Researcher: The target is a secreted protein from Actinomycetes, or possibly one domain of it.

Target sequence: MALEDQLPALVGVVVGAVGSYVAAHFTERSRWRRARAERWDEKRFHTYMTYANTLKAQLRVAQRIGAARGFQNVADPLEPDEGLALLADAESRRASEWEAVLLVGDAETIGAARAWHEAVWNLELYARGMREDPAGWSRAYGQISQARDAFYACARRDLGITGPPPPSGRWPRPWQQPDLS

Starting minibinder: DILEELADALSDDEIRERAEAAYDAEEAAFEFFSRIFRRLVSRREAAEEGGGDEAEELSPAIRALMILMLIFNDIFDYLDDVLGEIKRRKERRR

This is the structural model for those sequences.
Amino acid sequence: MALEDQLPALVGVVVGAVGSYVAAHFTERSRWRRARAERWDEKRFHTYMTYANTLKAQLRVAQRIGAARGFQNVADPLEPDEGLALLADAESRRASEWEAVLLVGDAETIGAARAWHEAVWNLELYARGMREDPAGWSRAYGQISQARDAFYACARRDLGITGPPPPSGRWPRPWQQPDLS
Amino acid sequence: DILEELADALSDDEIRERAEAAYDAEEAAFEFFSRIFRRLVSRREAAEEGGGDEAEELSPAIRALMILMLIFNDIFDYLDDVLGEIKRRKERRR
């Protein structure tokens, strides 16, 4: 029942799902005559994925500082003075990769990437102690997953990727359904 | 509700350990797949300089790896959202 005993089963499920998905897409997406467009798509893909991971690392630092300040939905607290130094390092890595996104991205994906960073920055204001209201933290936190999902939707569209496992944001999250019509 | 049952059953430390493992697994998977991606691109560039047709045979493999990396990203993002909701429910019960 340790995590290590569960990893082989989890890996097996993931490998099986991936194998099925890859097989289906090879039969539908063989595009030998698009070689140059695919080379540019590969560069954009690498840039988008690298940027996304810099922003996720930055968000994790901000979340850990927020845990130390007592905000909800977060754990693994990080002492704020130490955490702010790590946050500055993370922002430097994000900013460096942001220039590549501006160079290769299409307008929708650049806009979504900017909106995602803005959502993360709004949460960072709480980690920096510049905002303290718990309702504001909860709103800022909740907006980040939506901005992340919007970015991946734009990036997939830019890269021409369609297919049957649901993209991020299409998986059911019944706890997020609003009561309003 | 299965999330309420998980919020009751898991301690704060157990949730933290699962979240940390998931974050570490996501980072490791990205680094691993990114390394393979760069290696395949470099091999295709070397094959192109040699003038062979093998470079075009690598393009479908690189495309499949891109799709694979996005599938793993979707899985990890979903897992993060689920763990976040379990944490939220556990904090409300305090």
């Amino acid at each position: 029942m340790a995590l290590e005993d569960q990893l082989p089963a989890l890996v097996g499920v993931v490998v099986g799902a991936v194998g099925s998905y890859v097989a289906a897409h090879f039969t539908e997406r063989s595009r030998w005559r698009r070689a140059r467009a695919e080379r540019w798509d590969e560069k954009r893909f690498h840039t988008y994925m690298t940027y996304a991971n810099t922003l996720k690392a930055q968000l994790r630092v901000a979340q850990r500082i927020g845990a130390a300040r007592g905000f909800q939905n977060v754990a693994d607290p990080l002492e704020p003075d130490e955490g702010l130094a790590l946050l500055a390092d993370a922002e430097s890595r994000r900013a460096s990769e942001w220039e590549a996104v501006l160079l290769v991205g299409d307008a929708e994906t650049i806009g979504a990437a900017r909106a995602w960073h803005e959502a993360v920055w709004n949460l960072e204001l709480y980690a920096r102690g510049m905002r303290e209201d718990p309702a504001g933290w909860s709103r800022a936190y909740g907006q980040i997953s939506q901005a992340r999902d919007a970015f991946y939707a734009c990036a997939r569209r830019d890269l021409g990727i369609t297919g049957p496992p649901p993209p991020s944001g299409r998986w059911p999250r019944p706890w997020q359904q609003p009561d309003l019509s | 509700d299965i999330l309420e049952e998980l919020a009751d059953a898991l301690s704060d430390d157990e949730i933290r350990e699962r979240a940390e493992a998931a974050y570490d697994a996501e980072e490791a998977a990205f680094e691993f797949f990114s390394r393979i991606f760069r290696r395949l691109v470099s091999r295709r560039e070397a094959a192109e300089e040699g003038g062979g047709d093998e470079a075009e045979e690598l393009s479908p493999a690189i495309r499949a790896l891109m799709i694979l990396m996005l599938i793993f990203n979707d899985i990890f993002d979903y897992l993060d959202d689920v763990l976040g909701e379990i944490k939220r429910r556990k904090e409300r019960r305090r």

Modeller: All structures and binding effects discussed here are computed, and none is measured.

Researcher: Does binding get worse or better with the binder swap p.Leu70Ala?

Modeller: Far worse, by prediction, so the starting design remains the baseline. Leu70, on the binder's third helix, rests against target Phe45, Arg156 and Ile161. Alanine only grazes Arg156, and is probably too short to fill this largely hydrophobic patch.

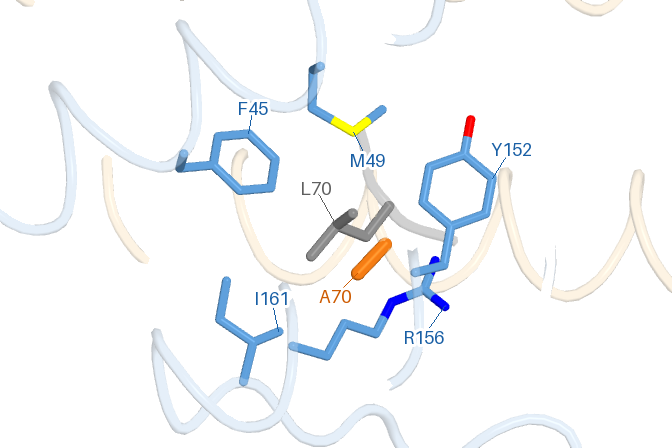
The p.Leu70Ala swap, with the old side chain gray, the new one orange, and target residues including Phe45, Arg156 and Ile161 blue. Each close-up shows one of several predicted models, with close polar atoms joined by dashes; only those that persist from model to model count as bonds in the text.

Researcher: Would p.Glu85Ser be worth keeping for binding?

Modeller: No, predicted binding declines sharply. Glu85, further along that helix, lies against target Trp175, while serine finds no steady partner. The binder shifts, and its Leu3 also leaves Trp175, so the damage may spread beyond one side chain.

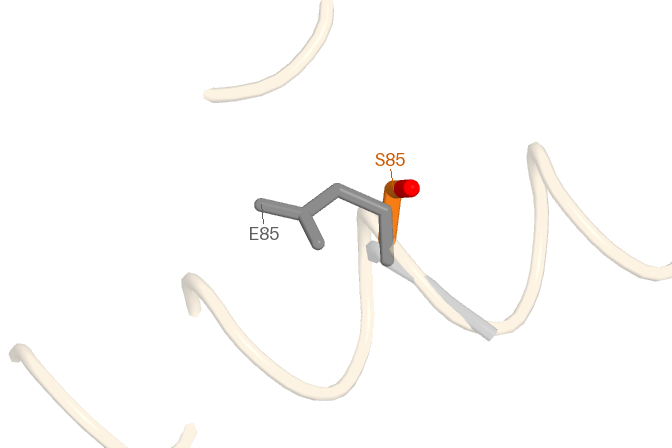
The p.Glu85Ser swap, with the old binder overlaid on the new pose.

Researcher: I only have budget for mutants that improve binding. Does p.Glu85Phe qualify?

Modeller: It doesn't; predicted binding falls steeply. An aromatic ring might seem a natural partner for target Trp175, but this mutant cannot be placed reliably, so contacts cannot explain the loss.

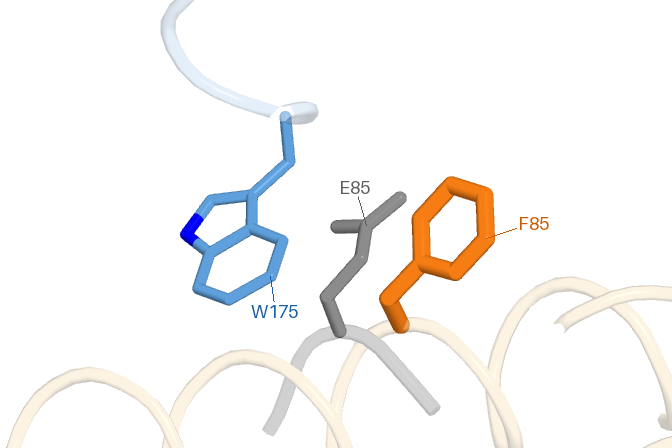
The p.Glu85Phe swap with target Trp175.

Researcher: Is binding worse or better with p.Phe30Tyr + p.Phe37Leu + p.Arg63Gln + p.Ile75Ser?

Modeller: Much worse, the prediction says. In the baseline, Phe30 touches target Met49 and Asn53, and Phe37 covers target Glu42, Phe45 and His46. Arg63 forms a salt bridge with target Asp41, and Ile75 meets target Trp171. The mutant's pose is uncertain, and no single swap can be blamed.

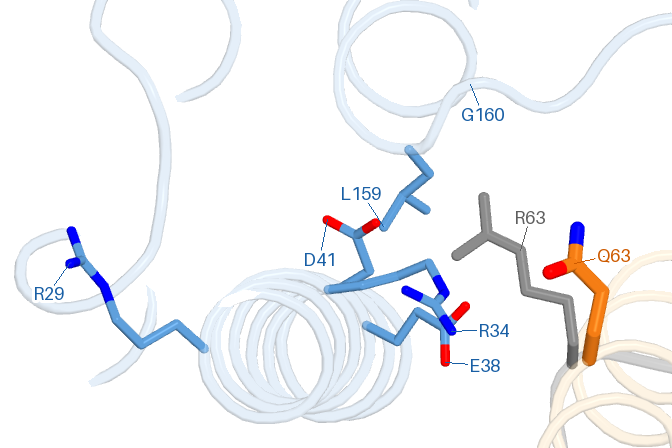
The p.Arg63Gln swap with target Arg34, Glu38 and Asp41.

Researcher: If p.Asp77Val were adopted, would it be worth keeping?

Modeller: No, modelled binding declines. Asp77, on the third helix, forms salt bridges with target Lys56 and Arg148, although it sits near the like-charged target Asp149. Valine keeps only packing against Arg148, and the pose moves. A branched hydrophobic group may suit these charged surroundings poorly.

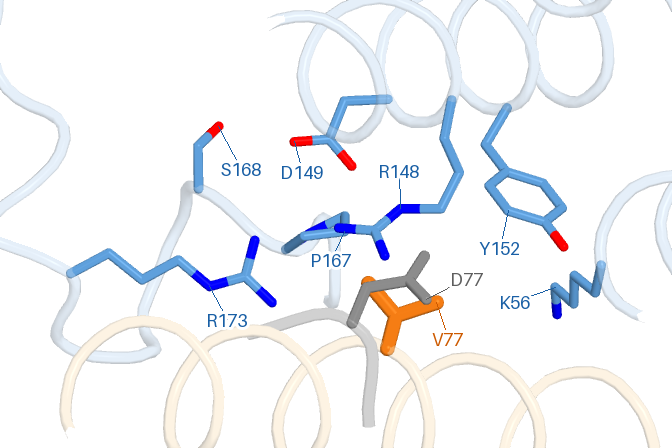
The p.Asp77Val swap with target Lys56, Arg148 and Asp149.

Researcher: Does p.Arg16Val + p.Tyr23Phe qualify as an improvement?

Modeller: It qualifies; predicted binding goes up, and this becomes the baseline. Both swaps are on the second helix. Arg16 has no stable contact, whereas valine nestles against target Ala75 and Asp76. Phe23 keeps the tyrosine's contact with target Arg60 and adds target Ala57. Extra nonpolar packing may help, though the pose shifts and neither swap is tested alone.

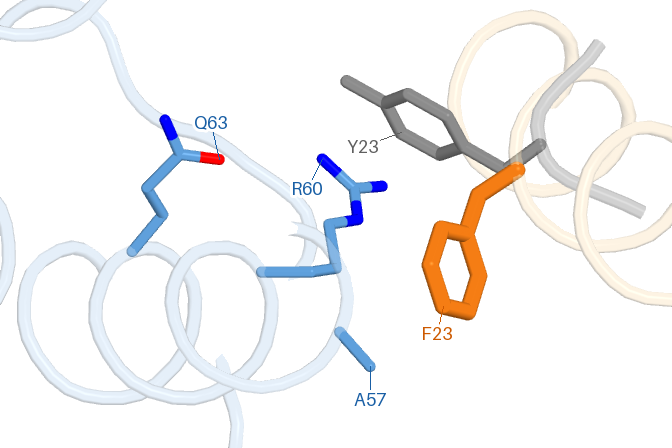
The p.Tyr23Phe swap with target Ala57, Arg60 and Gln63.

Researcher: Does p.Ala19Ser + p.Arg38Leu + p.Asp77Ser + p.Gly84Trp make binding worse or better?

Modeller: Better, by prediction, and all four join the baseline. Two idle positions find partners: Ser19 hydrogen-bonds to target Arg60 and the backbone of target Val74, while Trp84 leans on target Asn73 and Tyr141. Leu38 touches target His46, as the arginine does. Ser77 gives up the salt bridges but stays against target Arg148, so that charge seems dispensable here. The credit belongs to the set.

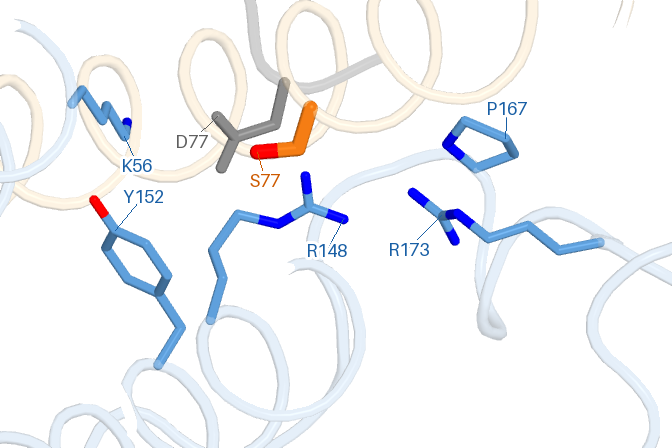
The p.Asp77Ser swap with target Lys56, Arg148 and Tyr152.

Researcher: Would p.Asp24Glu + p.Trp84Arg be worth carrying forward?

Modeller: No, binding is expected to decline. Neither acid at position 24 holds a steady contact. Arg84 trades the tryptophan's packing for a hydrogen bond to target Ser145 and puts a positive charge near target Arg148. Lost packing and repulsion are plausible causes.

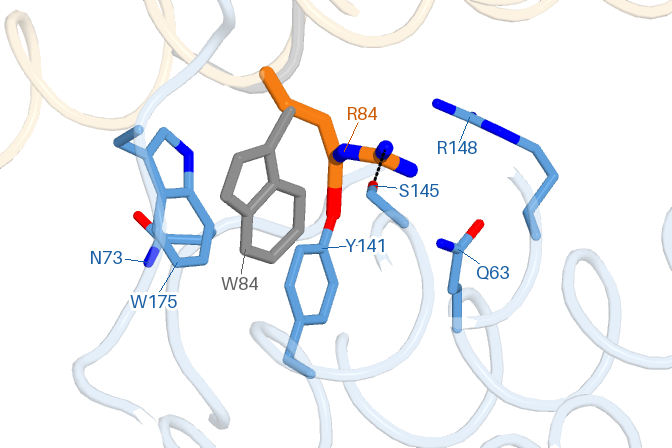
The p.Trp84Arg swap, old binder overlaid, with target Asn73, Tyr141, Ser145 and Arg148.

Researcher: Does p.Arg44Gln + p.Ser77Thr + p.Tyr78Leu + p.Asp80Glu earn a place in my budget?

Modeller: It doesn't; computed binding goes down. Gln44 hydrogen-bonds to target Arg39 but loses the salt bridge to target Glu42. Tyr78 lies against target Trp171 and Arg173 and bonds to the backbone of target Pro172, whereas leucine only skims that stretch. Contacts at binder positions 77 and 80 change little, which suggests, without proving, that the other swaps matter more.

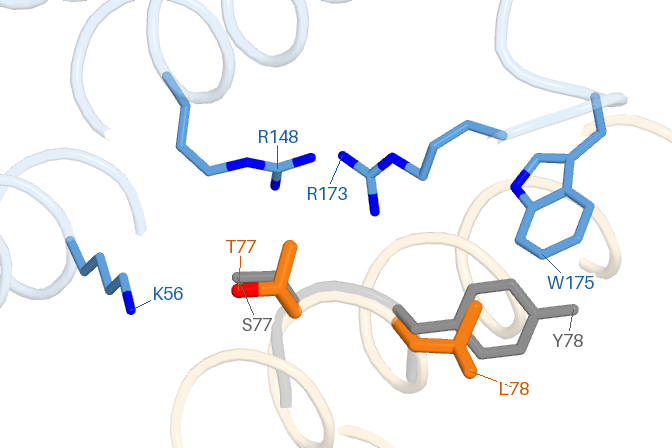
The p.Tyr78Leu + p.Ser77Thr swaps, old binder overlaid, with target Lys56, Arg148, Arg173 and Trp175.

Researcher: Which way does binding go with p.Glu20Arg + p.Phe30Tyr + p.Met66Ala + p.Ile75Leu?

Modeller: It is predicted to get far worse. Yet Arg20 gains a salt bridge with target Asp76, Tyr30 adds hydrogen bonding to target Thr50, and Leu75 stays on target Trp171. Ala66 still meets target Phe45, though with less bulk than methionine. The contacts do not account for so large a drop.

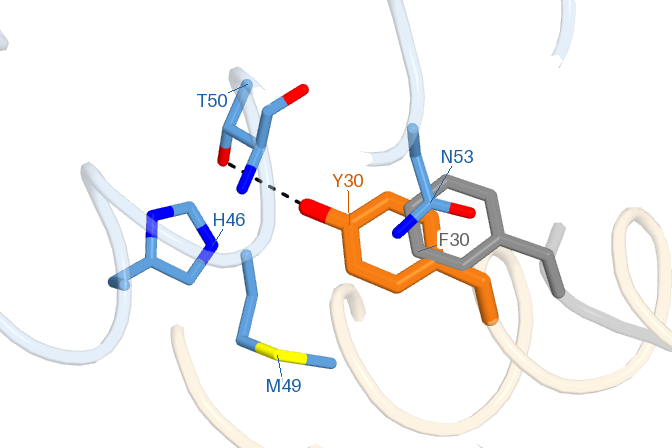
The p.Phe30Tyr swap with target Met49, Thr50 and Asn53.

Researcher: Is p.Tyr78Lys worth adopting?

Modeller: No, predicted binding weakens. The tyrosine's packing and hydrogen bond along target Trp171 to Arg173 disappear, and in the shifted pose lysine merely brushes target Pro166 and Pro167. A flexible, charged chain probably cannot replace the ring's broad surface.

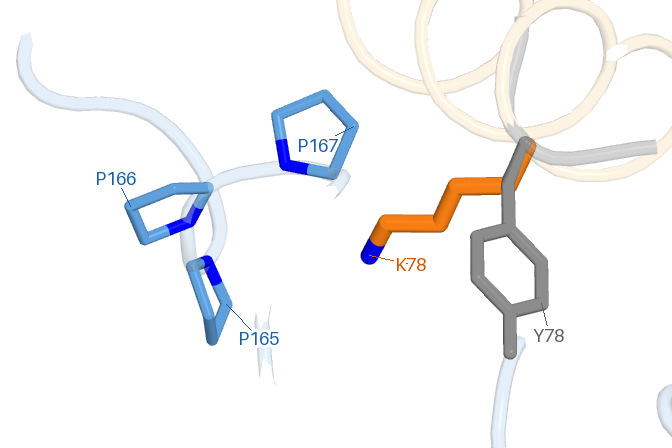
The p.Tyr78Lys swap, old binder overlaid, with target Pro165, Pro166 and Pro167.

Researcher: Does p.Leu3Ser + p.Glu56Thr + p.Ser77Asn + p.Glu91Ala make the cut?

Modeller: It doesn't; modelled binding goes down. Ser3 loses the leucine's contact with target Trp175, and Thr56 loses a salt bridge to target Arg31. Asn77 adds a hydrogen bond to target Lys56, and Ala91 still touches target Gln72. The losses may outweigh the gains, but the effects cannot be separated.

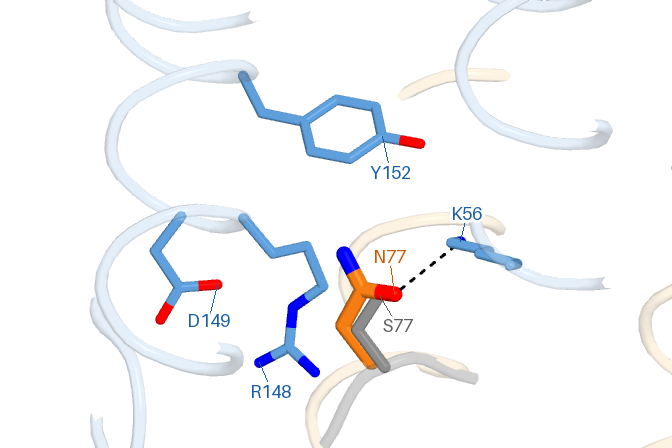
The p.Ser77Asn swap, old binder overlaid, with target Lys56, Arg148 and Asp149.

Researcher: Is binding worse or better with p.Glu85Met?

Modeller: Far worse, as modelled. Methionine leaves target Trp175 and hardly reaches target Asp179. Since serine and phenylalanine also fare badly, glutamate's charge may matter, although no salt bridge appears to explain why.

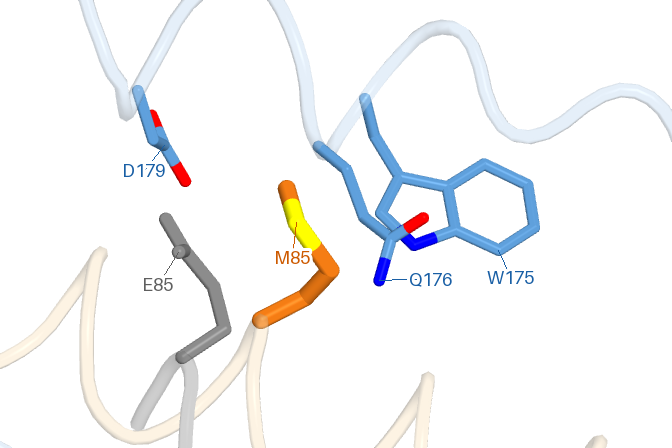
The p.Glu85Met swap with target Trp175, Gln176 and Asp179.

Researcher: Would you keep p.Glu20Tyr + p.Ile71Val + p.Tyr78Trp + p.Trp84His?

Modeller: No, predicted binding drops heavily. Tyr20 sits against target Ala75 and Asp76, and Val71 picks up target Trp175. However, Trp78 retains only a glancing contact with target Arg173, and His84 keeps target Tyr141 but loses target Asn73. The aromatic rings may not be interchangeable, though no swap is isolated.

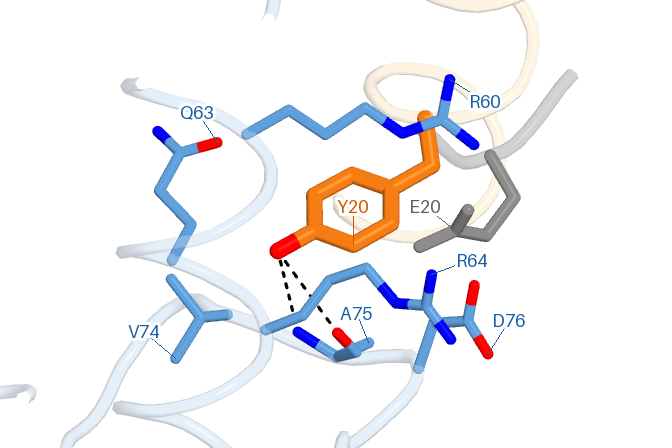
The p.Glu20Tyr swap with target Arg60, Ala75 and Asp76.

Researcher: Does p.Phe30Ile + p.Lys87Leu qualify for my budget?

Modeller: It doesn't; expected binding goes down a long way. Phe30 spans target Met49, Thr50 and Asn53, while isoleucine reaches only Asn53. Leu87 keeps the lysine's contact with target Asn73 but loses target Val74. Thinner packing at either site could be responsible.

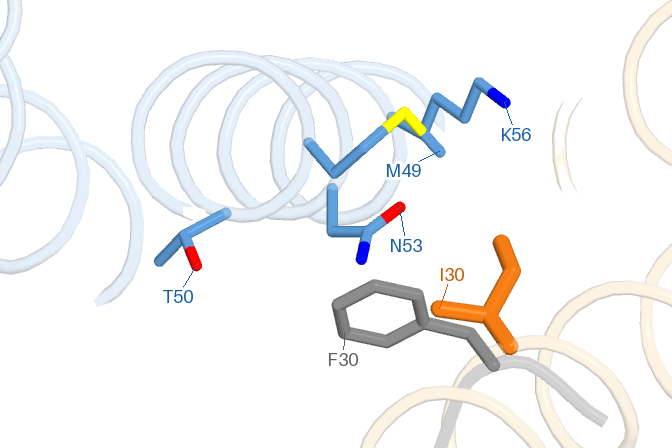
The p.Phe30Ile swap with target Met49, Thr50 and Asn53.

Researcher: Does p.Asp81Val + p.Leu83Ile + p.Glu85Ser + p.Glu91Thr leave binding worse or better?

Modeller: Much worse, by prediction. Val81 cannot make the aspartate's salt bridges to target Arg148 and Arg173 or its hydrogen bond to target Ser145. Ile83 loses a faint contact with target Val74, and Thr91 leaves target Gln72. Ser85 trades target Trp175 for a backbone hydrogen bond to target Pro172. That swap is already harmful alone in the starting design, so Val81 cannot take all the blame.

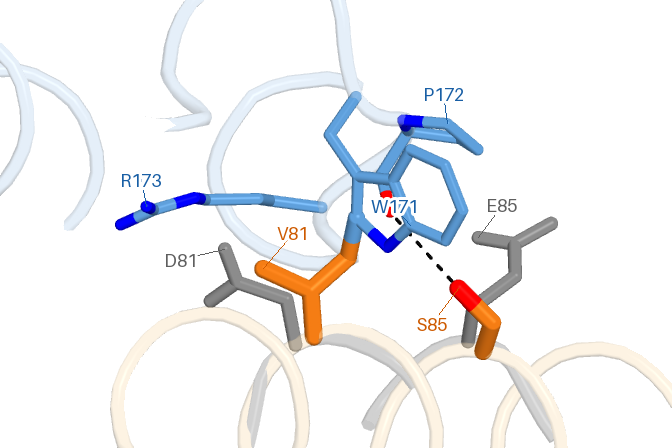
The p.Asp81Val + p.Glu85Ser swaps, old binder overlaid, with target Trp171, Pro172 and Arg173.

Researcher: Would p.Ser19Trp + p.Glu20Trp + p.Val41His + p.Ser59Asn be worth keeping?

Modeller: No, computed binding declines greatly. Trp19 loses the serine's hydrogen bonds to target Arg60 and Val74, though Trp20 contacts target Arg64 and Asp76. Binder positions 41 and 59 are marginal to the interface before and after. Adjacent bulky rings may fit poorly against this target loop, consistent with the shifted pose.

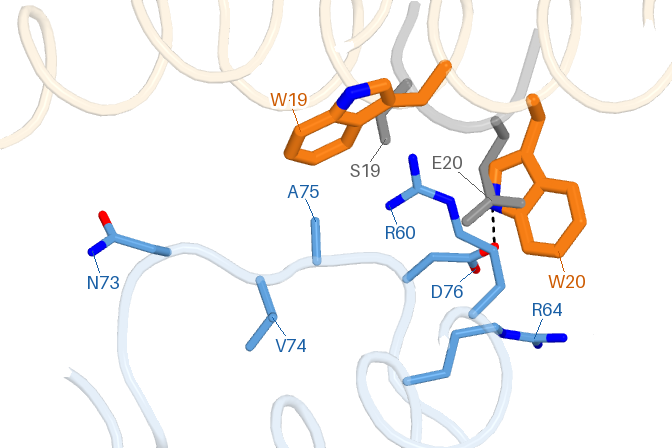
The p.Glu20Trp + p.Ser19Trp swaps with target Arg60, Arg64, Val74 and Asp76.

Researcher: Does p.Glu26Asp qualify as an improvement?

Modeller: It qualifies; predicted binding goes up, and the swap is kept. Both acids on the second helix form a salt bridge with target Lys56. The binder shifts, bringing its Asp81 and Glu85 onto target Trp171 as its Tyr78 leaves that residue. The shorter side chain may hold the same bridge in a more favorable pose.

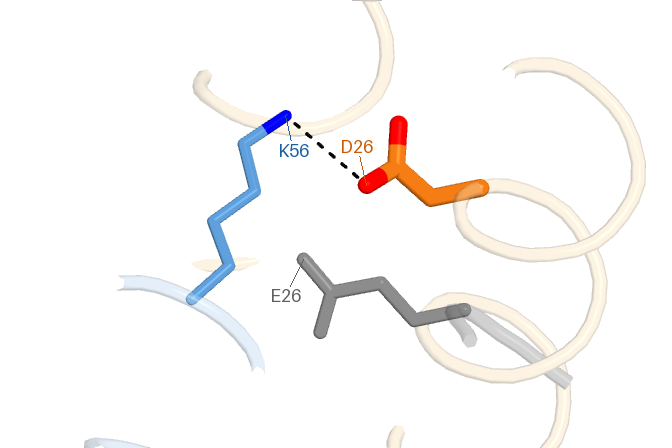
The p.Glu26Asp swap with target Lys56.

Researcher: Which design is best overall?

Modeller: The one carrying p.Arg16Val + p.Ala19Ser + p.Tyr23Phe + p.Glu26Asp + p.Arg38Leu + p.Asp77Ser + p.Gly84Trp. It is predicted to bind far better than the start, with a confidently modelled interface.

Its sequence: DILEELADALSDDEIVERSEAAFDADEAAFEFFSRIFLRLVSRREAAEEGGGDEAEELSPAIRALMILMLIFNDIFSYLDDVLWEIKRRKERRR

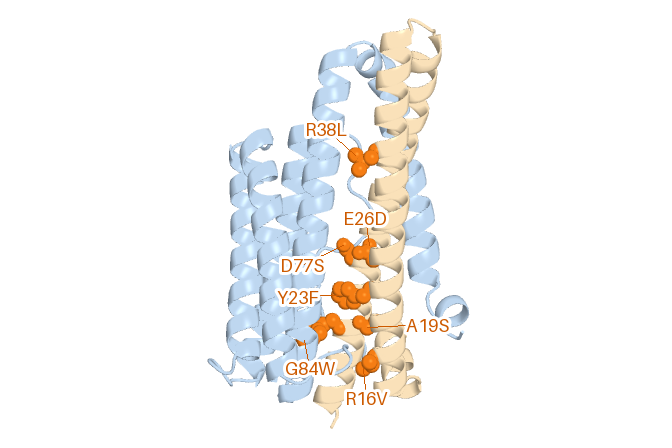
The final complex, with the target pale blue, the binder pale orange, and side chains that differ from the start as orange spheres.

Researcher: What does this target want from a binder?

Modeller: The predictions favor a hydrophobic center, with binder Leu70 on target Tyr21 and Phe45, binder Phe37 and Met66 also on Phe45, and binder Phe30 across target Met49 to Asn53. Single swaps support leucine at binder position 70, a short acid at 26, glutamate at 85 and tyrosine at 78, which ends up against target Leu10 and Val13.

Grouped swaps suggest nonpolar side chains at binder positions 16, 23 and 38, small polar ones at 19 and 77, an acid at 81 facing target Arg148, and tryptophan at 84 against target Tyr141.

The predictions argue against shrinking binder Leu70, replacing its Glu85, or putting valine at 77 or lysine at 78. Less certainly, they disfavor replacing Phe30, adding a positive charge at 84, or placing bulky rings at 19 and 20.